Mutating a minibinder against a response regulator receiver domain

The target is a response regulator receiver domain-containing protein from Rhizobiaceae.

Target sequence: MLVLIVDPEYLVALDGEQVLSDALECDVQIAMPRDYHAALETHRFDVVLIDVRVVQDDVADAAQRIAAAGANVVLSSLSHVNANGFAAWPGAPVVLKPFDDKTLIEAVKNAATNDRDVSSPPA

Starting binder sequence: SKKVERAIKIARFAFSYAGGMPDEYFEVLMNKKKKLFSDSTFKDIKKAYYENKGDQKKYEKASDKIVKKIKKEAKENN

The predicted pose of the binder on its target:
């Protein structure tokens, strides 16, 4: 499993990387907000963990890019107003920061087991 | 070791690059990572964070000394 973490604070992304790599058999890459479009083109990520502040100005573009890359999204947020969902991106799971280890691990596991494209052509 | 590599990464990047990480969040993060460090090194990181707020280059310079200390402690198996 390959996870991309996108967060404006590198220390936060590093905490997420360490939590996930300890708990799951996964590799984690970190991209800064200005680089994540290019990062999505470098590998096939299973899950993208991305801060709401990175996507909030154009959620439709972010959703399209992540889906086109074949990944499922998990949003992260400093703001408790997003605890029950980010209004601009309905249905996207949200994990609050500072990360609770168990909460983060479960959110990523659940995202990794969801179908990314149910209309995929037969082999 | 993985513990030492993680300690080094934390020490190098214990800075708010976006300017939006509340000090309370920094404190929670450091407490989660406390066992990666000696008490002395843990204090050095927090001091460097607070003394160099708003100045990434000054923090990075201060962190060089902290990283060297972490490496020395790892050789001593403290």

All structures and binding effects described here are computed, and none is measured.

The first candidate is Lys9Arg, in the binder's first helix, where the lysine lies against target Leu14. Binding is evaluated for this mutation and is predicted to be neither helped nor hurt. Arginine keeps the Leu14 contact and adds a hydrogen bond to target Tyr10 and a salt bridge to Glu17. However, binder Ile10 leaves target Leu11, and binder Lys32 loses its hydrogen bond to the backbone of target Phe99. The gains and losses may cancel. The starting design remains the parent, the best design so far and the one that receives each new mutation.

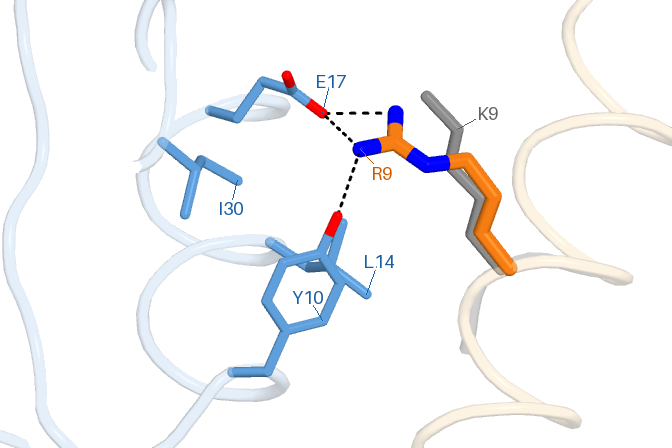
Lys9Arg beside target Tyr10, Leu14 and Glu17, with the old side chain in gray, the new one in orange and target residues in blue. In every panel, a dashed line is a polar contact in that particular model; the discussion ignores those that don't recur across predictions.

Ile10Lys/Phe13Val alters two hydrophobic residues in the same helix. Ile10 rests on target Leu11 and Leu14, and Phe13 on target Tyr10. The change is predicted to hurt binding severely. The variant cannot be placed on the target with confidence, so its contacts are unknown. A charge facing two leucines and a smaller side chain facing the tyrosine are both plausible causes, but they cannot be separated here.

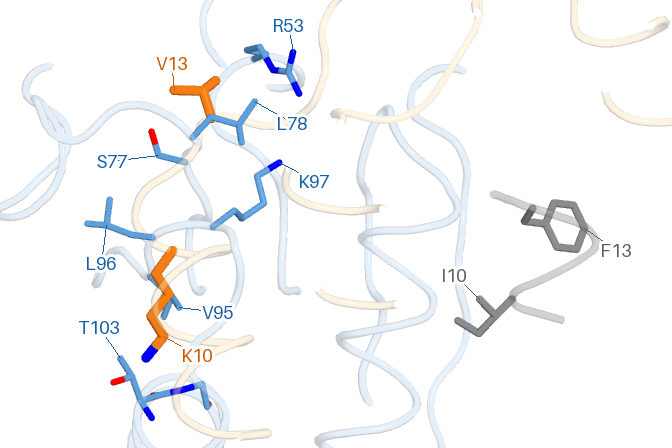
Ile10Lys/Phe13Val laid onto the parent's pose, with target residues including Arg53, Leu78, Leu96 and Lys97.

Val28Phe is in the binder's second helix, where the valine meets target Pro98. The expected effect on affinity is strongly detrimental. Phenylalanine still touches Pro98, and binder Phe26 gains target Leu11, but the hydrogen bonds from binder Arg6 to target Ser21 and from Lys32 to the Phe99 backbone disappear. Binder Lys33 also stops packing against target Asp15. The ring probably needs more room than this spot offers and shifts the helix.

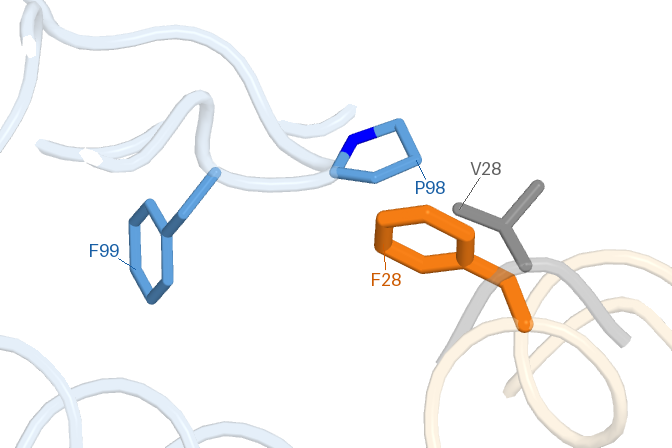
Val28Phe next to target Pro98 and Phe99.

Lys32Phe replaces a binder lysine that forms salt bridges with target Asp15 and Asp101 and a hydrogen bond with the Phe99 backbone. In silico, the variant's affinity falls far below the parent's. No reliable pose emerges. A phenyl ring can neither pair with carboxylates nor donate a hydrogen bond, so it is likely a poor match for this acidic patch.

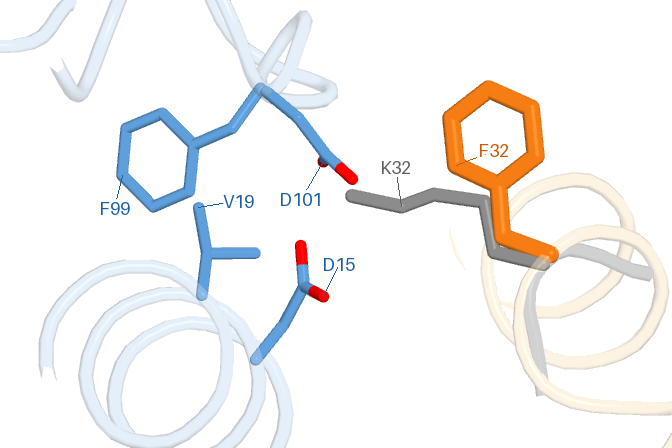
Lys32Phe laid onto the parent's pose, among target Asp15, Val19, Phe99 and Asp101.

Ala14Val falls in the loop after the binder's first helix, at a residue that only grazes target Leu11. Modelling indicates that the mutation hurts binding. Valine gets no better hold on Leu11, and binder Tyr17 loses its backbone hydrogen bond to target Glu9. A branched side chain may disturb the loop conformation that presents this backbone.

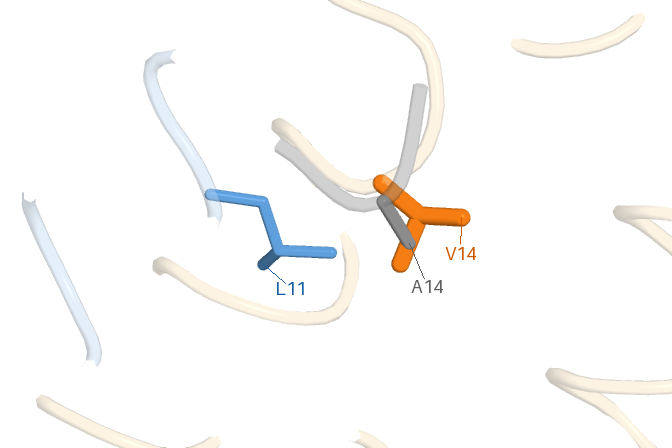
Ala14Val near target Leu11.

Lys2Gln removes a positive charge near the binder's N-terminus, where the lysine makes marginal contact with target Asp22. The change is computed to weaken binding. Glutamine finds no lasting partner, and binder Arg6 lets go of target Gln18, Ser21 and Asp22. New contacts form farther along, including binder Lys9 with target Tyr10 and the Ala18 backbone with target Arg53, but they apparently do not compensate. The lysine's charge may help hold this end of the helix near Asp22.

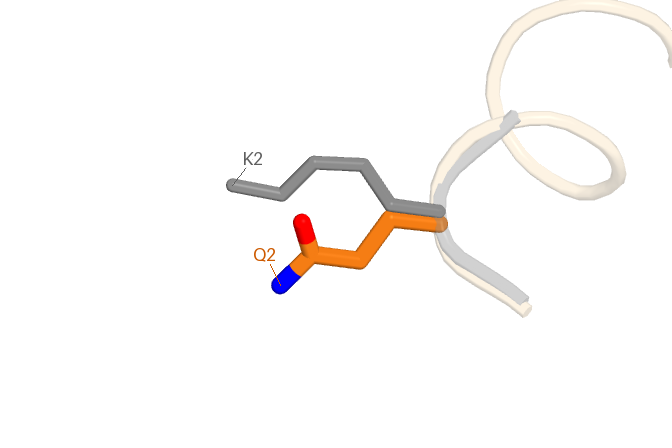
Lys2Gln, with the parent binder laid onto the new pose and no target residue close enough to draw.

Ser16Met changes a binder loop residue that hydrogen bonds to target Glu9. Its predicted effect on affinity is detrimental. Methionine only brushes target Tyr10 and has no hydroxyl to offer the carboxylate, which probably accounts for the decline.

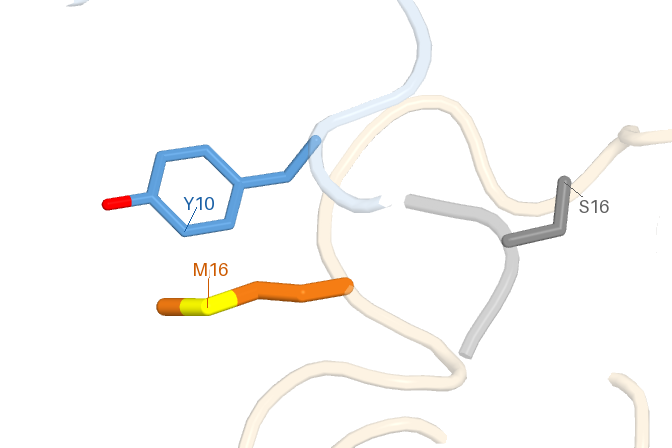
Ser16Met near target Tyr10, with the parent binder laid onto the new pose.

Phe13His puts a smaller, more polar ring where the binder's phenylalanine lies against target Tyr10. In silico, affinity improves over the parent. Histidine keeps the Tyr10 contact, and binder Phe26 now reaches target Leu11. The compact ring may let the binder settle a little differently, although no new bond from the histidine explains the gain. This candidate becomes the parent.

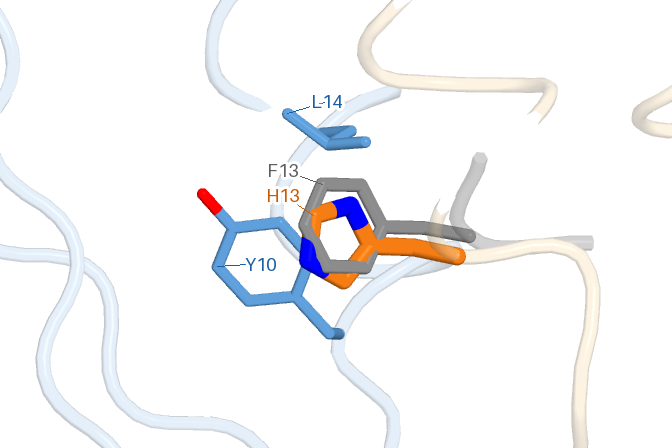
Phe13His beside target Tyr10 and Leu14.

Lys2His/Leu29Tyr mutates both of the binder's contacting helices. In the current parent, Lys2 forms a salt bridge with target Asp22, while Leu29 sits against target Leu11, Val12 and Asp15. Binding is evaluated for the pair and is predicted to suffer badly. His2 has no stable contact, Tyr29 keeps Leu11 and Asp15 but misses Val12, and the backbone of binder Gly20 loses its hydrogen bond to target Glu9. The lost charge and the poorer hydrophobic fit could each contribute.

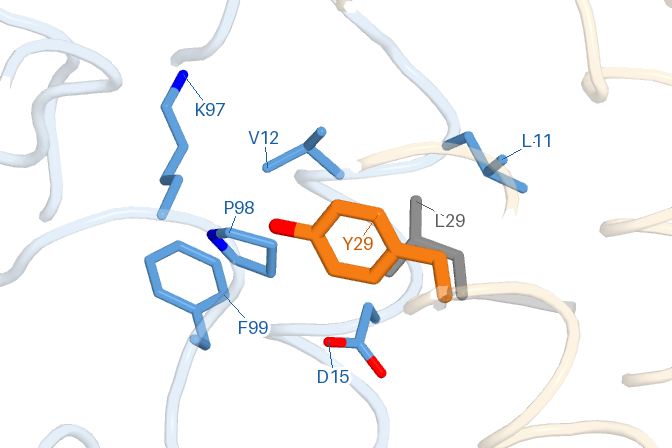
The Leu29Tyr site of this candidate, with target Leu11, Val12, Asp15 and Lys97 to Phe99.

Arg6Lys/Tyr25Ile changes two well-connected binder residues. Arg6 engages target Gln18, Ser21 and Asp22, and Tyr25 spreads over target Val12, Leu78, Lys97 and Pro98. The change is expected to hurt binding greatly. Lys6 touches only Leu14, and Ile25 only Pro98. Nearby contacts rearrange, and the salt bridge from binder Lys2 to Asp22 is lost. Lysine keeps the charge but lacks arginine's broad hydrogen-bonding group, which may release this end of the helix. Neither mutation is tested alone, so the cost cannot be assigned.

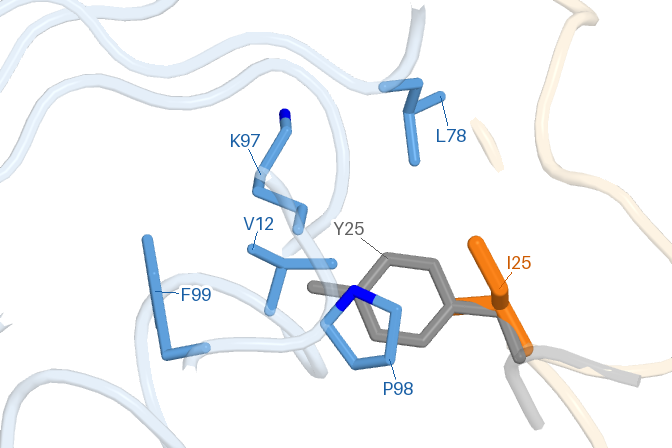
The Tyr25Ile site of this candidate, with target Val12, Leu78, Lys97, Pro98 and Phe99.

His13Trp enlarges the binder ring that rests on target Tyr10. The computed effect on affinity is strongly detrimental. Tryptophan still meets Tyr10, but binder Tyr17 no longer does, and both the Gly20 bond to target Glu9 and the Lys2 salt bridge to target Asp22 are lost. The indole is probably too bulky to sit here without displacing its neighbors.

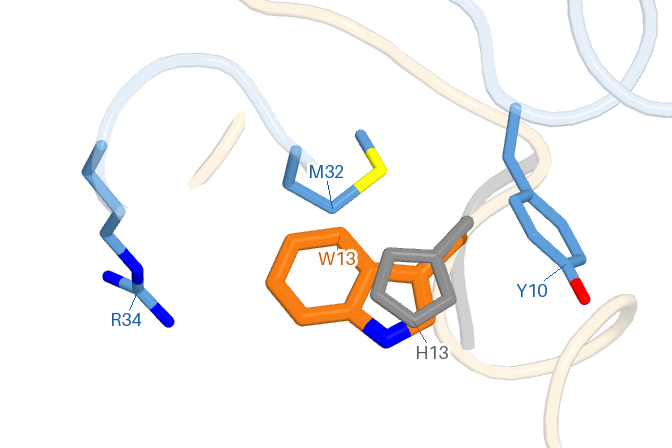
His13Trp with target Tyr10, Met32 and Arg34, the parent binder being laid onto the new pose.

Leu29Tyr is now made alone, at the binder leucine that contacts target Leu11, Val12 and Asp15. In silico, affinity declines relative to the parent. Tyrosine again misses Val12. It gains a hydrogen bond to target Gln18, and binder Tyr25 gains one to Asp15, but Phe26 leaves Leu11, Arg6 leaves Ser21 and Lys33 no longer packs against Asp15. Leucine's shape seems to suit this hydrophobic patch better than a long polar ring. The drop is smaller than for Lys2His/Leu29Tyr, suggesting that Lys2His adds a cost of its own in that pair.

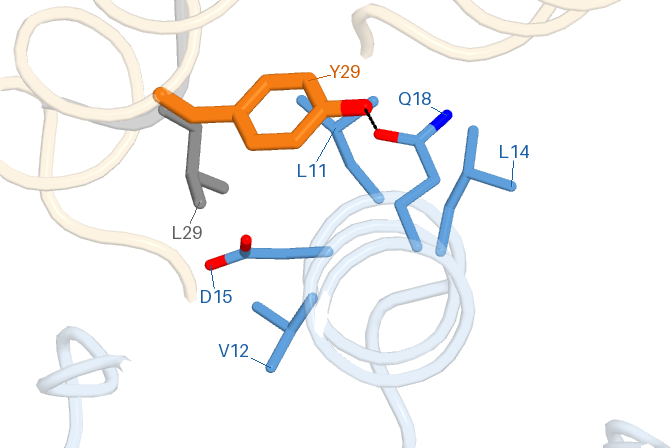
Leu29Tyr among target Leu11, Val12, Leu14, Asp15 and Gln18.

Tyr25Leu/Phe42Leu replaces two of the binder's aromatic residues. Tyr25 covers target Val12, Leu78, Lys97 and Pro98, whereas Phe42, in the third helix, has no regular contact with the target. Modelling indicates that the pair helps binding. Leu25 retains only Pro98, and Leu42 stays out of the interface. Binder Lys9 gains a salt bridge to target Glu17, while the backbones of Gly19 and Gly20 lose their hydrogen bonds to target Glu9. These contacts do not readily explain the gain, and neither mutation can be credited separately. Both are carried forward in the new parent.

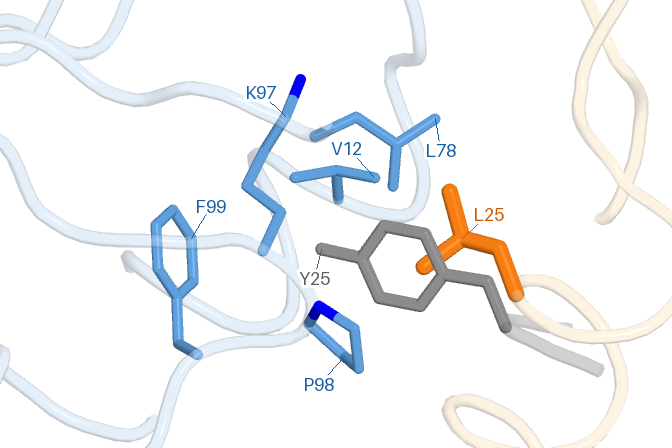
The Tyr25Leu site of this candidate, with target Val12, Leu78, Lys97, Pro98 and Phe99.

Met21Ile is in the binder loop, where the methionine lies against target Glu9. The change is predicted to hurt binding. Isoleucine keeps that contact and binder Ile10 picks up target Leu11, but Pro22 comes away from target Leu78 and Phe26 from Leu11. Branching close to the backbone may reshape the entry into the second helix, where flexible methionine fits more easily.

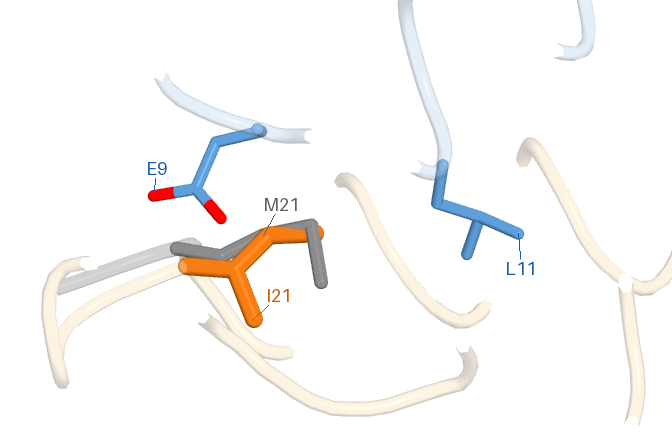
Met21Ile with target Glu9 and Leu11.

Tyr49Arg alters a residue in the binder's third helix that has no consistent contact with the target. The expected effect on affinity is detrimental. Arginine does not engage the target either. Although binder Ile10 gains target Leu11, the Lys9 salt bridge to target Glu17, the Ser16 hydrogen bond to Glu9 and the Ala18 contact with Pro8 all go. The effect looks indirect, perhaps because the tyrosine supports the binder's own fold.

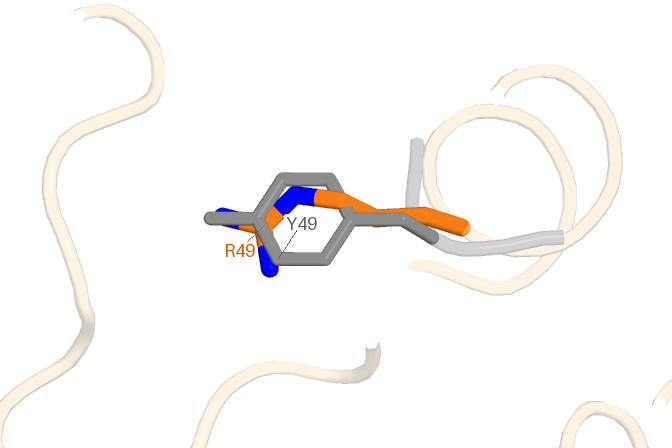
Tyr49Arg, with no target residue near enough to be shown.

Gly20Ser/Leu36Phe combines a binder loop position that only skims target Glu9 with a second-helix position that makes no persistent contact. In silico, the variant's affinity falls below the parent's. Ser20 nevertheless bonds to Glu9 through backbone and side chain and also to target Arg53, while Phe36 reaches target Gln18. Binder Gly19 regains Glu9 and Met21 gains Leu11, whereas Arg6 loses Gln18. The mostly added contacts do not explain the decline. Strain from replacing glycine or crowding near Gln18 is possible, but neither is isolated.

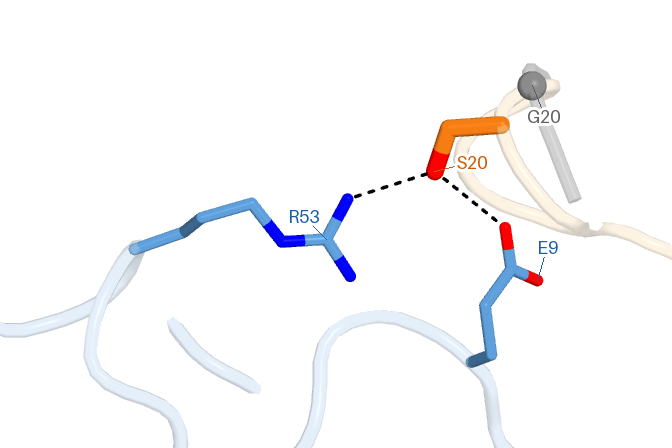
The Gly20Ser site of this candidate, with target Glu9 and Arg53.

His13Phe restores the starting residue at the binder position facing target Tyr10. Binding is evaluated for this reversion and is predicted to weaken. Phenylalanine still contacts Tyr10, but binder Pro22 loses target Leu78. Histidine is thus preferred over phenylalanine in two backgrounds, which supports a subtle advantage for the smaller, more polar ring.

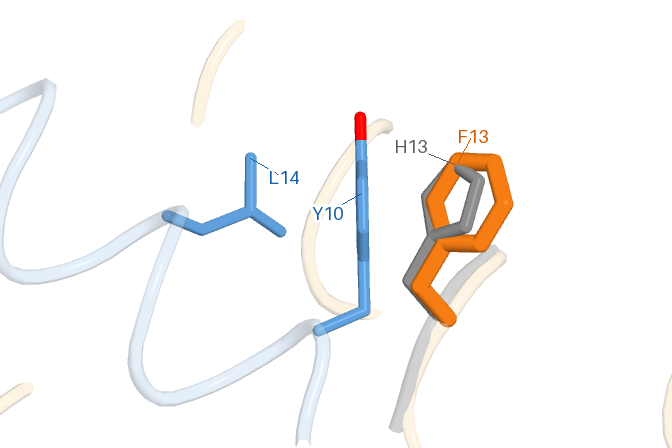
His13Phe beside target Tyr10 and Leu14.

Ser16His places a ring at the binder serine that hydrogen bonds to target Glu9. The change is computed to hurt binding. Histidine makes no lasting contact, the backbones of binder Tyr17 and Ala18 lose their bonds to Glu9, and Ala18 leaves target Pro8. Together with Ser16Met, this suggests that a small hydroxyl side chain helps the loop close around the glutamate.

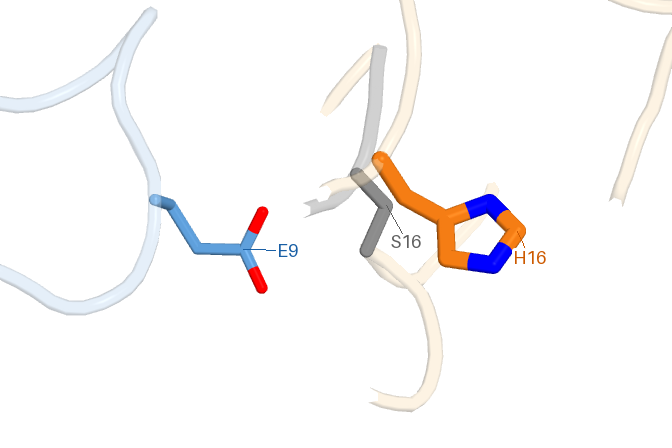
Ser16His near target Glu9.

The best design overall is the Tyr25Leu/Phe42Leu candidate, which carries Phe13His/Tyr25Leu/Phe42Leu relative to the start. It is predicted to bind better than the starting design, and its interface is modelled with confidence.

Final binder sequence: SKKVERAIKIARHAFSYAGGMPDELFEVLMNKKKKLFSDSTLKDIKKAYYENKGDQKKYEKASDKIVKKIKKEAKENN

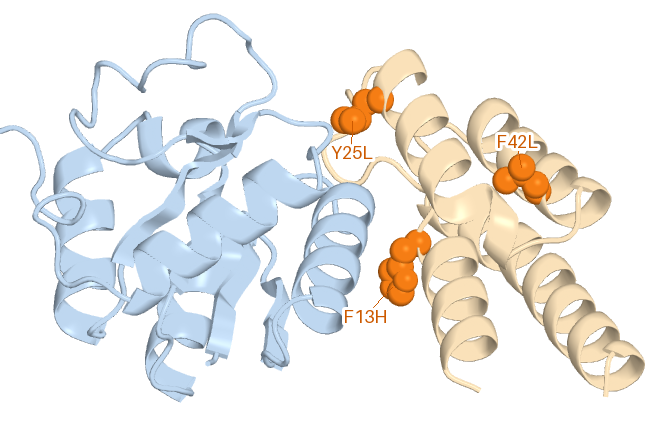
The final complex, with the target in pale blue, the binder in pale orange and the side chains that differ from the start as orange spheres.

For this target, the predictions favor positive side chains along its acidic residues. Binder Lys32 pairs with target Asp15 and Asp101 and bonds to the Phe99 backbone, Lys33 meets Asp15 and Gln18, and Arg6 meets Asp22 and Gln18. Position 9 faces target Leu14 and Glu17 and accepts lysine or arginine, and Lys2 appears worth keeping near Asp22. Target Glu9 is best served by Ser16 and the backbones of Tyr17 and Ala18, with flexible Met21 alongside, while target Tyr10 favors a compact histidine at binder position 13.

On the hydrophobic surface, the predictions favor binder Leu29 against target Leu11 and Val12, Phe26 against Leu11, Pro22 against Leu78, and Val28 against Pro98. Leu25 also meets Pro98, though its benefit is seen only together with Leu42. The mutations to avoid are large rings at binder positions 13, 28, 29 and 32, bigger side chains at 16, branching at 14 and 21, and loss of the charge at 2 or 32. Tyr49 is also better retained despite lying outside the interface, and added contacts alone do not guarantee better predicted binding.